A histidine on one of its strands, surrounded by hydrophobic side chains, is the landmark of this site on NirD, the small subunit of nitrite reductase from Bacillaceae. The binder is an 88-residue minibinder. All the structures and binding effects here are computed, and none has been measured.

Target sequence: MFKTITRIPVAHYSNLKERKGFSIKIDQIEIALFKLSNGKIFAIENRSPIPKGGVLSKGIINGEYLYCPVYDLKISLADGKVQEPESGKVRTFKVEIKENIVFIVL

Starting binder: SEEDNIKALSKFISIIDKLREEAEELDATLTLTRYGPVYDEDTGKLEFPSEITITITPDDGGEPLKITIIVTTDGNGKITFTVKEKSN

The predicted pose of the binder on its target:
């Protein structure tokens, strides 16, 4: 078997608070999950893309961007790209919702 | 069946949602340090490990609280979740 697509249930969709990060570590991967005010859900690896650190799940959500103000860090939730003046990329994960259950696709 | 899978998942997720809310009230982070249930859409198979460990870690670096969920499957395939706390 070369590849298996795994769907890991992590939350009831209706119980997620808007603009609030949710962190869950699955095996060796810590994932931050965000519900936007328009109901969209994004998931990124909860690991700072820069050596300075910071906890991405505690960041501030505005639009489809995550802000970590201590380090002047701005990340696009849609593709994980770190915005100028920093650089780098954060791993993103596909999210699926079925029967009020949020699944992270690995 | 898919309906039975969704019911089992919903019960597990209800535990997670409650623990997440409690962690937020305590300024703590909830971490699932072992695999939770896994759904394989190619086989339609829902797999639960026999034990799932959840760690609640205070954001200020205090001692983590570990919570263990025991997953039991009876002879009819019914999945039951038992929550245990570290201190007993």
């Amino acid at each position: 078997m070369f590849k298996t697509i795994t769907r890991i249930p992590v939350a009831h969709y209706s119980n997620l608070k808007e603009r609030k990060g949710f962190s869950i570590k699955i095996d060796q991967i810590e994932i931050a999950l965000f519900k936007l005010s328009n109901g969209k859900i994004f998931a990124i690896e909860n690991r700072s893309p820069i050596p300075k650190g910071g906890v991405l799940s505690k960041g501030i959500i505005n639009g489809e961007y995550l802000y970590c103000p201590v380090y002047d860090l701005k990340i696009s939730l849609a593709d994980g790209k770190v915005q100028e003046p920093e650089s780098g990329k954060v791993r993103t994960f596909k999210v699926e919702i079925k029967e009020n259950i949020v699944f992270i696709v690995l | 069946s898919e309906e039975d899978n969704i019911k089992a998942l919903s019960k597990f997720i209800s535990i997670i949602d409650k623990l997440r809310e409690e962690a937020e009230e305590l300024d703590a982070t909830l971490t699932l340090t072992r695999y939770g249930p896994v759904y394989d859409e190619d086989t339609g198979k829902l797999e639960f490990p026999s034990e799932i460990t959840i760690t609640i870690t205070p954001d200020d670096g205090g001692e983590p609280l570990k919570i263990t969920i025991i997953v039991t499957t009876d002879g009819n395939g019914k999945i039951t979740f038992t929550v245990k706390e570290k201190s007993n």

The histidine is target H12. In the starting model, the binder's first helix runs past it and hydrogen bonds to it through S10 and D17, while two binder strands form backbone hydrogen bonds with target K25 and R7. Each variant is built on and compared with the reference, meaning the best design so far. Residues belong to the binder unless I mark them as the target's.

The first variant combines E2I, I6V, S14N and L32E, and it ranks worse. The model cannot place it reliably, so only the old contacts offer clues. L32 lies against target I24 and pairs its backbone with target K25, and a glutamate there would bring a charge up to a hydrophobic side chain. That is a plausible cost, though I6V also shortens a residue touching target E99 and I101. The starting design remains the reference.

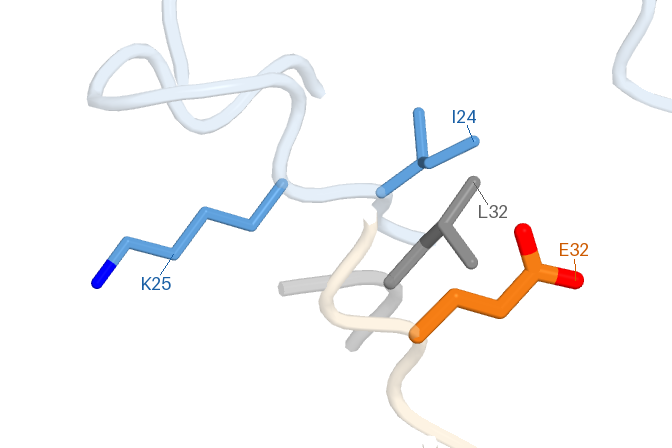
L32E beside target I24 and K25, with the old side chain in gray, the new one in orange and target residues in blue. The close-ups each come from a single predicted structure, whose polar contacts are dashed; some don't hold up in repeat predictions, and the text doesn't count them.

With I6K and G62S, predicted affinity increases. In the first helix, I6 rests against target E99 and I101, whereas K6 forms a salt bridge with that glutamate. Loop residue 62 has no lasting target contact in either form, so the charge pair is the likelier explanation. R20 also gains contact with target L16. Both replacements enter the reference.

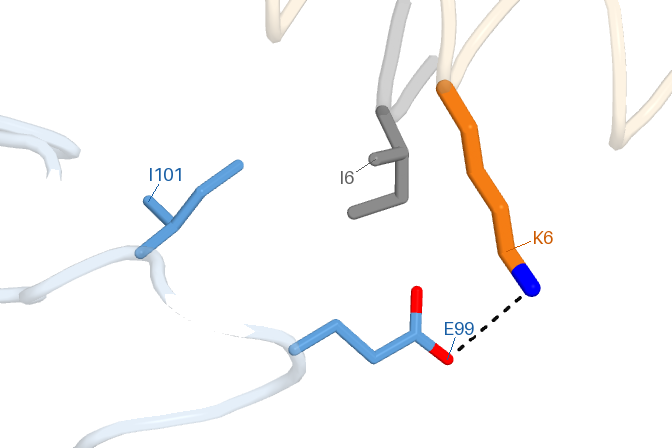
I6K with target E99 and I101.

D17V together with Y35F is predicted to weaken binding greatly, and no dependable complex emerges. D17 hydrogen bonds to target H12, including its backbone, and to target N15, none of which a valine side chain can do. Y35 touches target I8, and phenylalanine keeps its ring, so I suspect D17V more. Neither is kept.

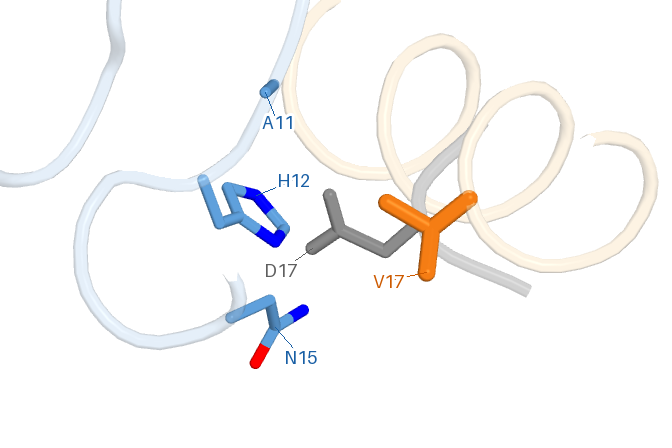
D17V with target A11, H12 and N15.

The modelled interface improves with I13P, D27Q, T33G and G36V. I13 spans target P9 through H12, while P13 keeps target A11 and H12 and adds target I101. Proline is usually awkward within a helix, but its compact ring appears to fit here. V36 gives a previously uninvolved loop position a hydrophobic contact with target I8, and Q27 and G33 make no lasting contact. Nearby, I16 and F12 reach target V10 and P9, and S10 gains a backbone hydrogen bond to target H12, although L9 leaves target P9. The credit cannot be divided, and all four are carried forward.

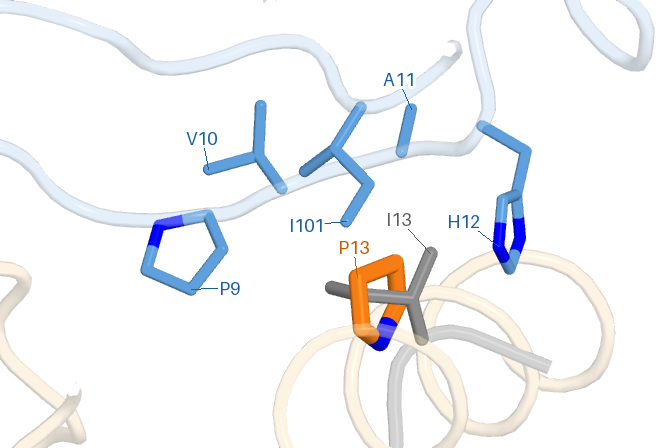
I13P with target P9, V10, A11, H12 and I101.

A variant carrying S10N and G44K ranks better. N10 makes the same kinds of hydrogen bond to target H12 as the serine, and strand position 44 stays clear of the target. Elsewhere, E41 switches its salt bridge from target R7 to target K98, and Y39 loses a hydrogen bond to that lysine. The asparagine amide may suit the histidine better, but the contacts do not clearly explain the gain. This becomes the reference.

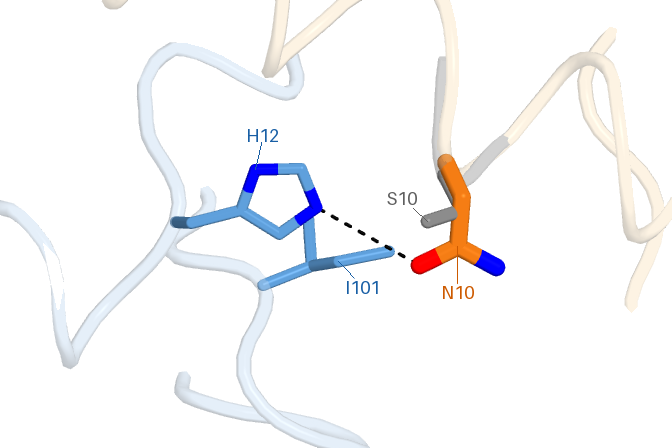
S10N with target H12 and I101.

E24N and T29Y make the binder much less likely to bind, by the model, and leave its position uncertain. E24 in the helix forms a salt bridge with target K17 and touches target K20, so a neutral asparagine gives up a good charge match. On the first strand, T29 hydrogen bonds to target E30, where a tyrosine may be too large. Both are dropped.

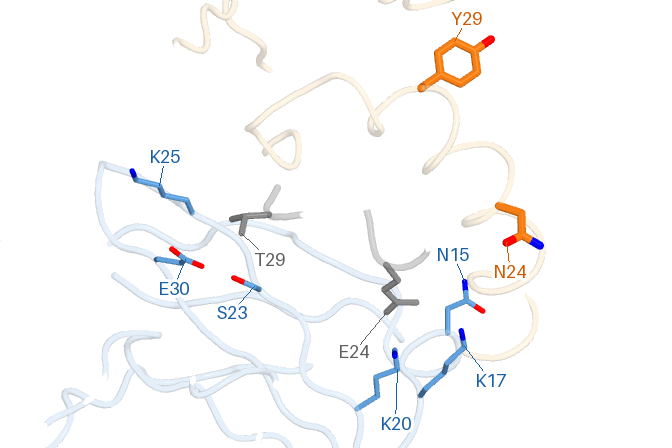
T29Y and E24N, laid onto the earlier design's pose, with target K17, K20, S23, K25 and E30.

For R20I plus Y39E, predicted affinity decreases sharply. R20 hydrogen bonds to the backbone of target N15 and lies against target L16 and F22, and isoleucine retains only the F22 contact. Y39, on the second strand, pairs its backbone with target R7 and touches target R7, K98 and F103. E39 trades all of that for a salt bridge to the arginine. Neighbouring V36 and V38 also lose their contacts, which suggests that this edge of the interface loosens. The reference stays.

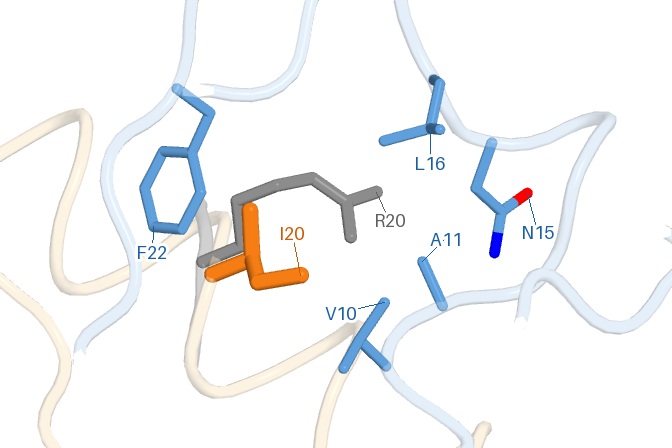
R20I with target V10, A11, N15, L16 and F22.

Next come P13V, S14Q, D17T and P37F, and the variant ranks far worse. V13 touches target P9 in place of target I101, F37 leans on target P9, and position 14 still only grazes target H12. The clearest loss is at T17, which keeps none of the aspartate's hydrogen bonds. Further along the helix, R20 lets go of target N15 and L16, and E24 loses its salt bridge. The added hydrophobic contact apparently cannot make up for these polar links, and the variant is set aside.

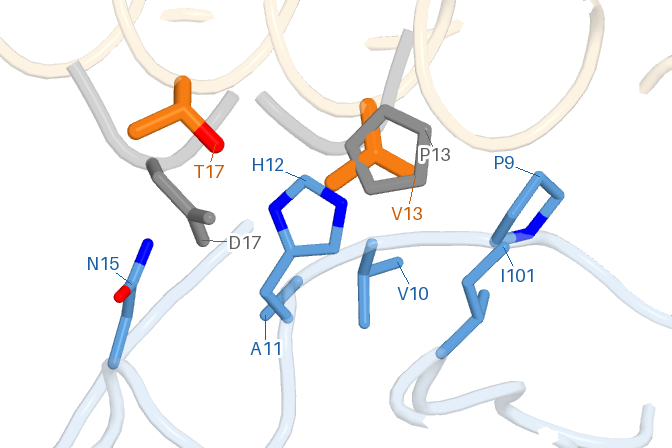
P13V and D17T with target P9, V10, A11, H12, N15 and I101.

When R20V is paired with R34P, the modelled interface deteriorates badly. V20 touches target F22 but reaches neither target N15 nor L16, and E24 moves its salt bridge from target K17 to K20. Position 34 has no lasting contact before or after, although proline could restrict the loop that follows the first strand. This pair alone cannot show which replacement is responsible, and neither is adopted.

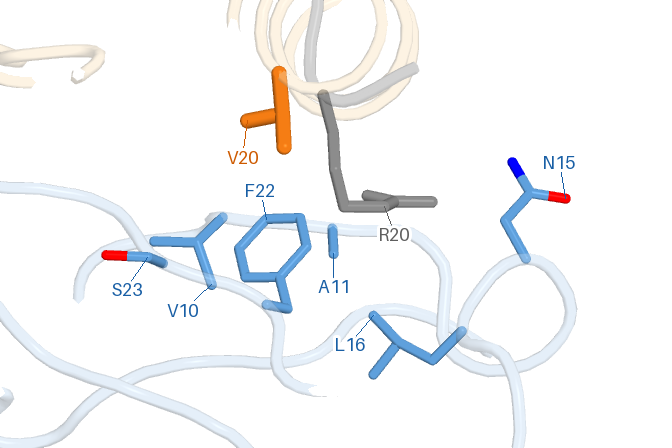
R20V with target V10, A11, N15, L16, F22 and S23.

D4L and F48W leave predicted affinity essentially unchanged. Neither the helix position nor the loop position engages the target, so the new side chains have no partner there. P13 picks up target P9 while L9 loses target F103, and the reference is retained.

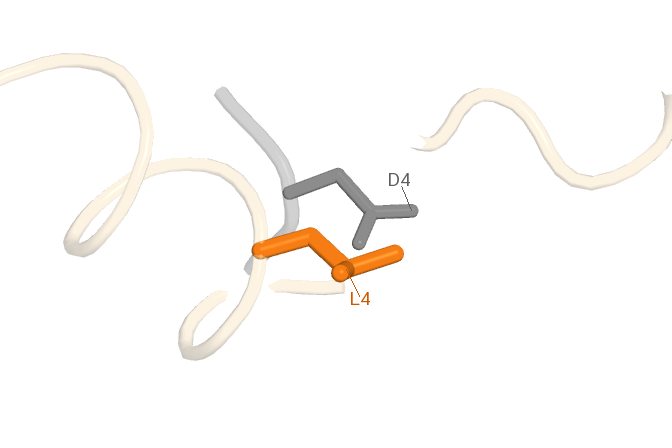
D4L, with no target residue close enough to be drawn.

The combination of S14H, D17L, P37Y and E41S is predicted to weaken binding severely, with no trustworthy placement on the target. Leucine is close to aspartate in shape but cannot supply the side-chain hydrogen bonds to target H12 and N15. Serine removes the charge that E41 pairs with target K98, and P37Y puts a large ring where proline only brushes target R7, I8 and P9. Any of these could contribute, and all four replacements are discarded.

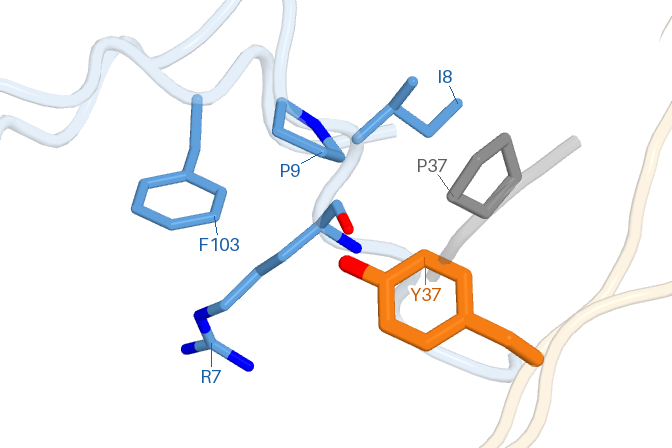
P37Y, laid onto the earlier design's pose, with target R7, I8, P9 and F103.

With R20E, E24D, L30K and P37Q, the design ranks far worse, and the model settles on no clear complex. L30 sits against target F22 and I24 while pairing its backbone with target K25. Both L30K and R20E therefore put a new charged group near target F22, probably an unfavorable setting for it. E24D also shortens the reach toward target K17. Nothing is carried forward.

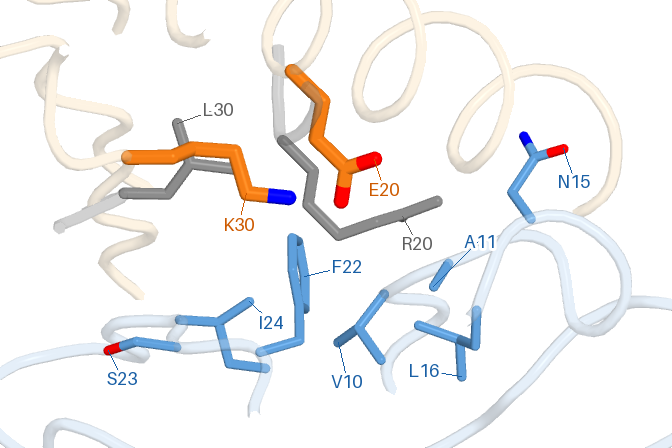
R20E and L30K with target N15, L16, F22, S23 and I24.

I16M with R20V ranks about the same as the reference. M16 touches target V10 just as isoleucine does, and V20 again keeps only target F22, while T29 gains a hydrogen bond to target S23. So the arginine's links to target N15 and L16 are dispensable, at least alongside M16. That casts suspicion on R34P and Y39E in the earlier pairs, unless methionine is compensating here. The reference does not change.

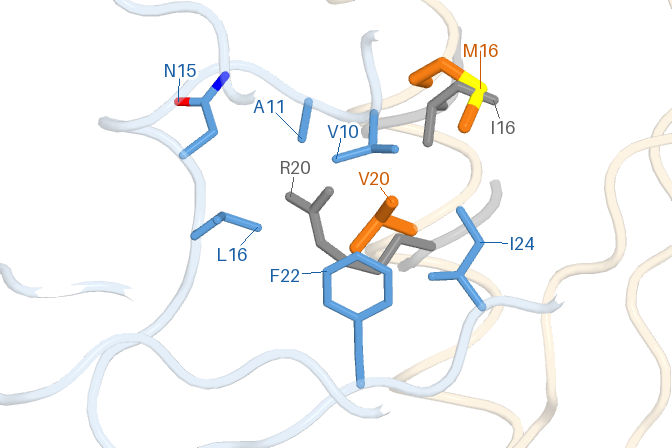
R20V and I16M with target V10, A11, N15, L16, F22 and I24.

After K6R, T29M, L32Y and Y39H, the binder is far less likely to bind, by the model, and its docking is unresolved. Arginine could in principle preserve the salt bridge to target E99, which makes the strand replacements more suspect. Methionine lacks the hydroxyl that T29 can offer target E30, tyrosine may crowd the place L32 occupies against target I24 and I26, and histidine offers target F103 less hydrophobic surface than Y39. None is kept.

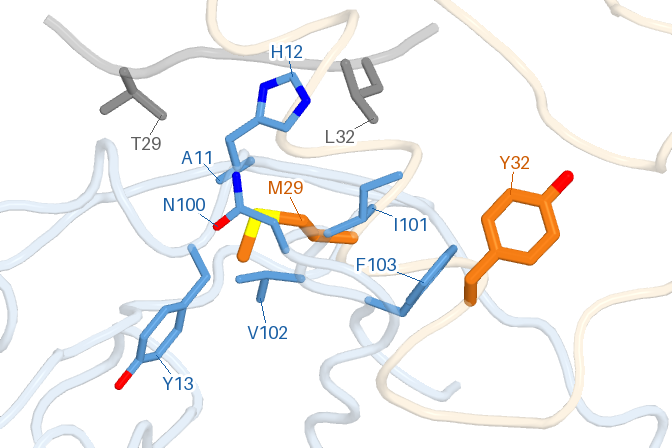
L32Y and T29M, laid onto the earlier design's pose, with target A11, H12, Y13, I101, V102 and F103.

Predicted affinity decreases with N10T and K44G. T10 keeps the backbone hydrogen bond to target H12 but loses the other link that asparagine makes to it. S14 gains a hydrogen bond to the histidine and E41 a salt bridge to target R7, evidently without making up the difference. Position 44 still touches nothing on the target, so N10T is the more direct explanation, though an indirect role for the lysine remains possible. N10 and K44 stay.

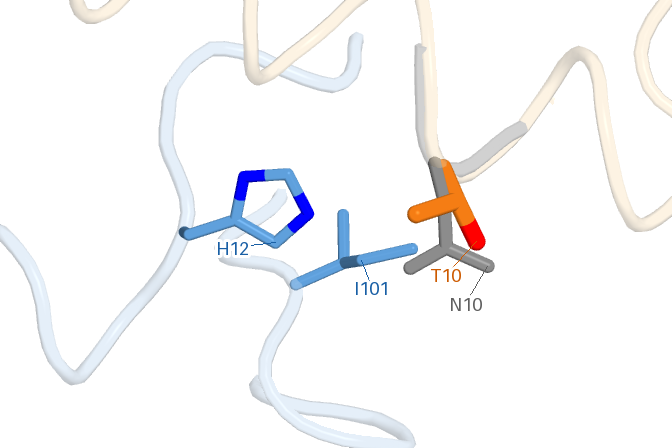
N10T with target H12 and I101.

F12Y and L46R cause a large deterioration in the modelled interface, and the binder shifts on the target. L46, on the third strand, rests against target P9, whereas R46 has no lasting contact. Y12 meets that proline more fully than F12 does, but L9 comes away from target I101 and F103. My reading is that a charge at 46, perhaps with the added hydroxyl at 12, upsets this hydrophobic cluster. The variant is rejected.

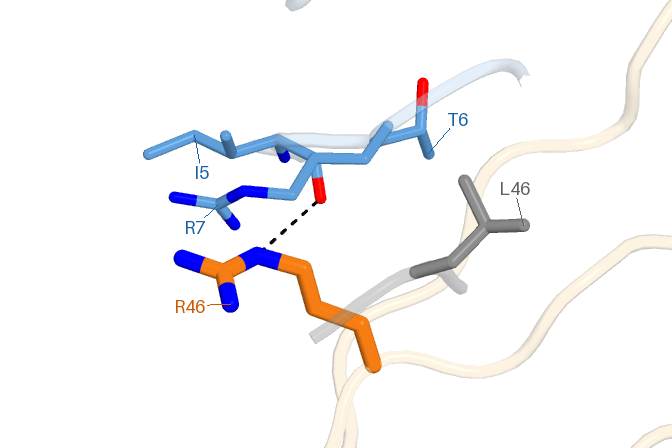
L46R, with the old binder laid onto the new pose, near target I5, T6 and R7.

A variant with E24Y, T29A, T31E and P37L ranks far worse and cannot be positioned with confidence. It gives up the charge facing target K17 and the hydroxyl facing target E30. It also changes T31, which lies against target K25, and removes a proline that may shape the loop before the second strand. The causes cannot be separated, and the reference holds.

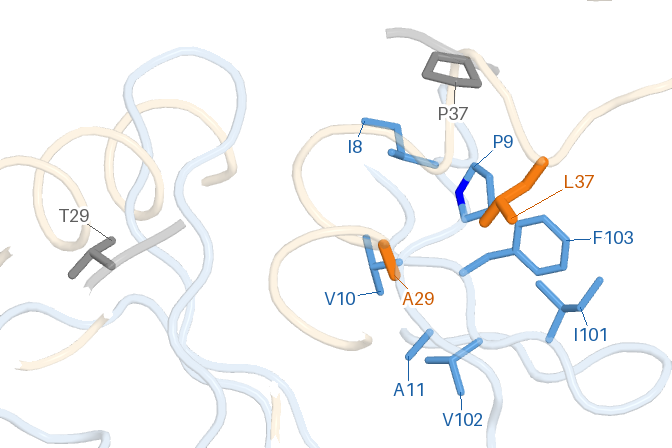
P37L and T29A, laid onto the earlier design's pose, with target I8, P9, V10, A11, I101 and F103.

V38I and T57V make no appreciable difference to predicted binding. On the second strand, I38 touches target T6 as valine does, so the extra carbon seems tolerated without being useful. Position 57, on the fourth strand, has no target contact either way. T29 gains contacts with target S23 and I24, but the reference stays as it is.

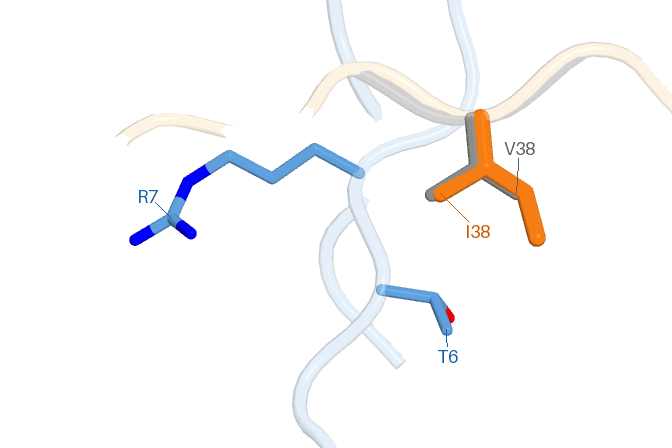
V38I with target T6 and R7.

N10Y, D17F, Y39E and D59Q bring a steep fall in predicted affinity, and the model finds no convincing arrangement. Bulky rings replace both of the small polar side chains that hydrogen bond to target H12. The variant also removes the Y39 ring from beside target F103 and the D59 charge that pairs with target K58. With so much changed, no single replacement can be blamed, and none is adopted.

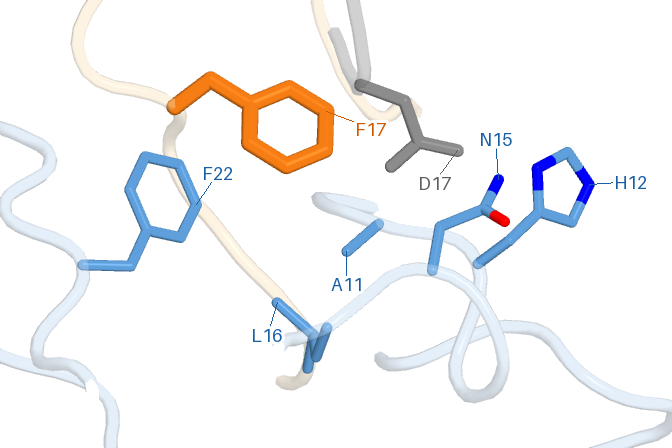
D17F, laid onto the earlier design's pose, with target A11, H12, N15, L16 and F22.

The best design overall carries I6K, S10N, I13P, D27Q, T33G, G36V, G44K and G62S. It ranks far better than the start, and its interface is predicted with confidence.

Final binder: SEEDNKKALNKFPSIIDKLREEAEELQATLTLGRYVPVYDEDTKKLEFPSEITITITPDDGSEPLKITIIVTTDGNGKITFTVKEKSN

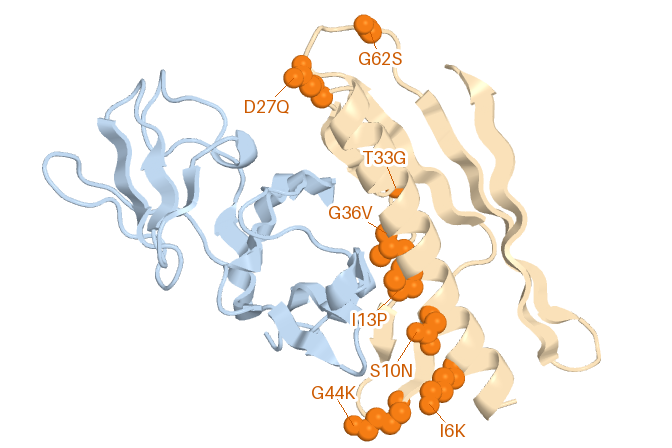
The whole final complex, with the target in pale blue, the binder in pale orange and side chains that differ from the start as orange spheres.

For this target, the predictions favor a helix that offers compact hydrogen-bonding side chains to target H12 and N15, namely asparagine at 10 and aspartate at 17. Around them, they favor hydrophobic contact: L9 against target I101 and F103, P13 against target A11 and I101, isoleucine or methionine at 16 against target V10, V36 against target I8, and L46 against target P9. Position 20 touches target F22, and valine can stand in for arginine there, at least with M16.

On the strands, the favored arrangement has L30 and L32 covering target I24 while pairing with the backbone of target K25, T29 hydrogen bonding to target E30, and aromatic Y39 pairing with target R7. Complementary charges complete the interface, with K6 facing target E99, E24 facing target K17, E41 facing target K98 and D59 facing target K58.

The modelled results argue against giving up D17, putting charges at 30, 32 or 46, or replacing E24, T29, P37 or Y39. Each of those replacements comes bundled with others, so the warnings rest on patterns and chemistry rather than on isolated tests.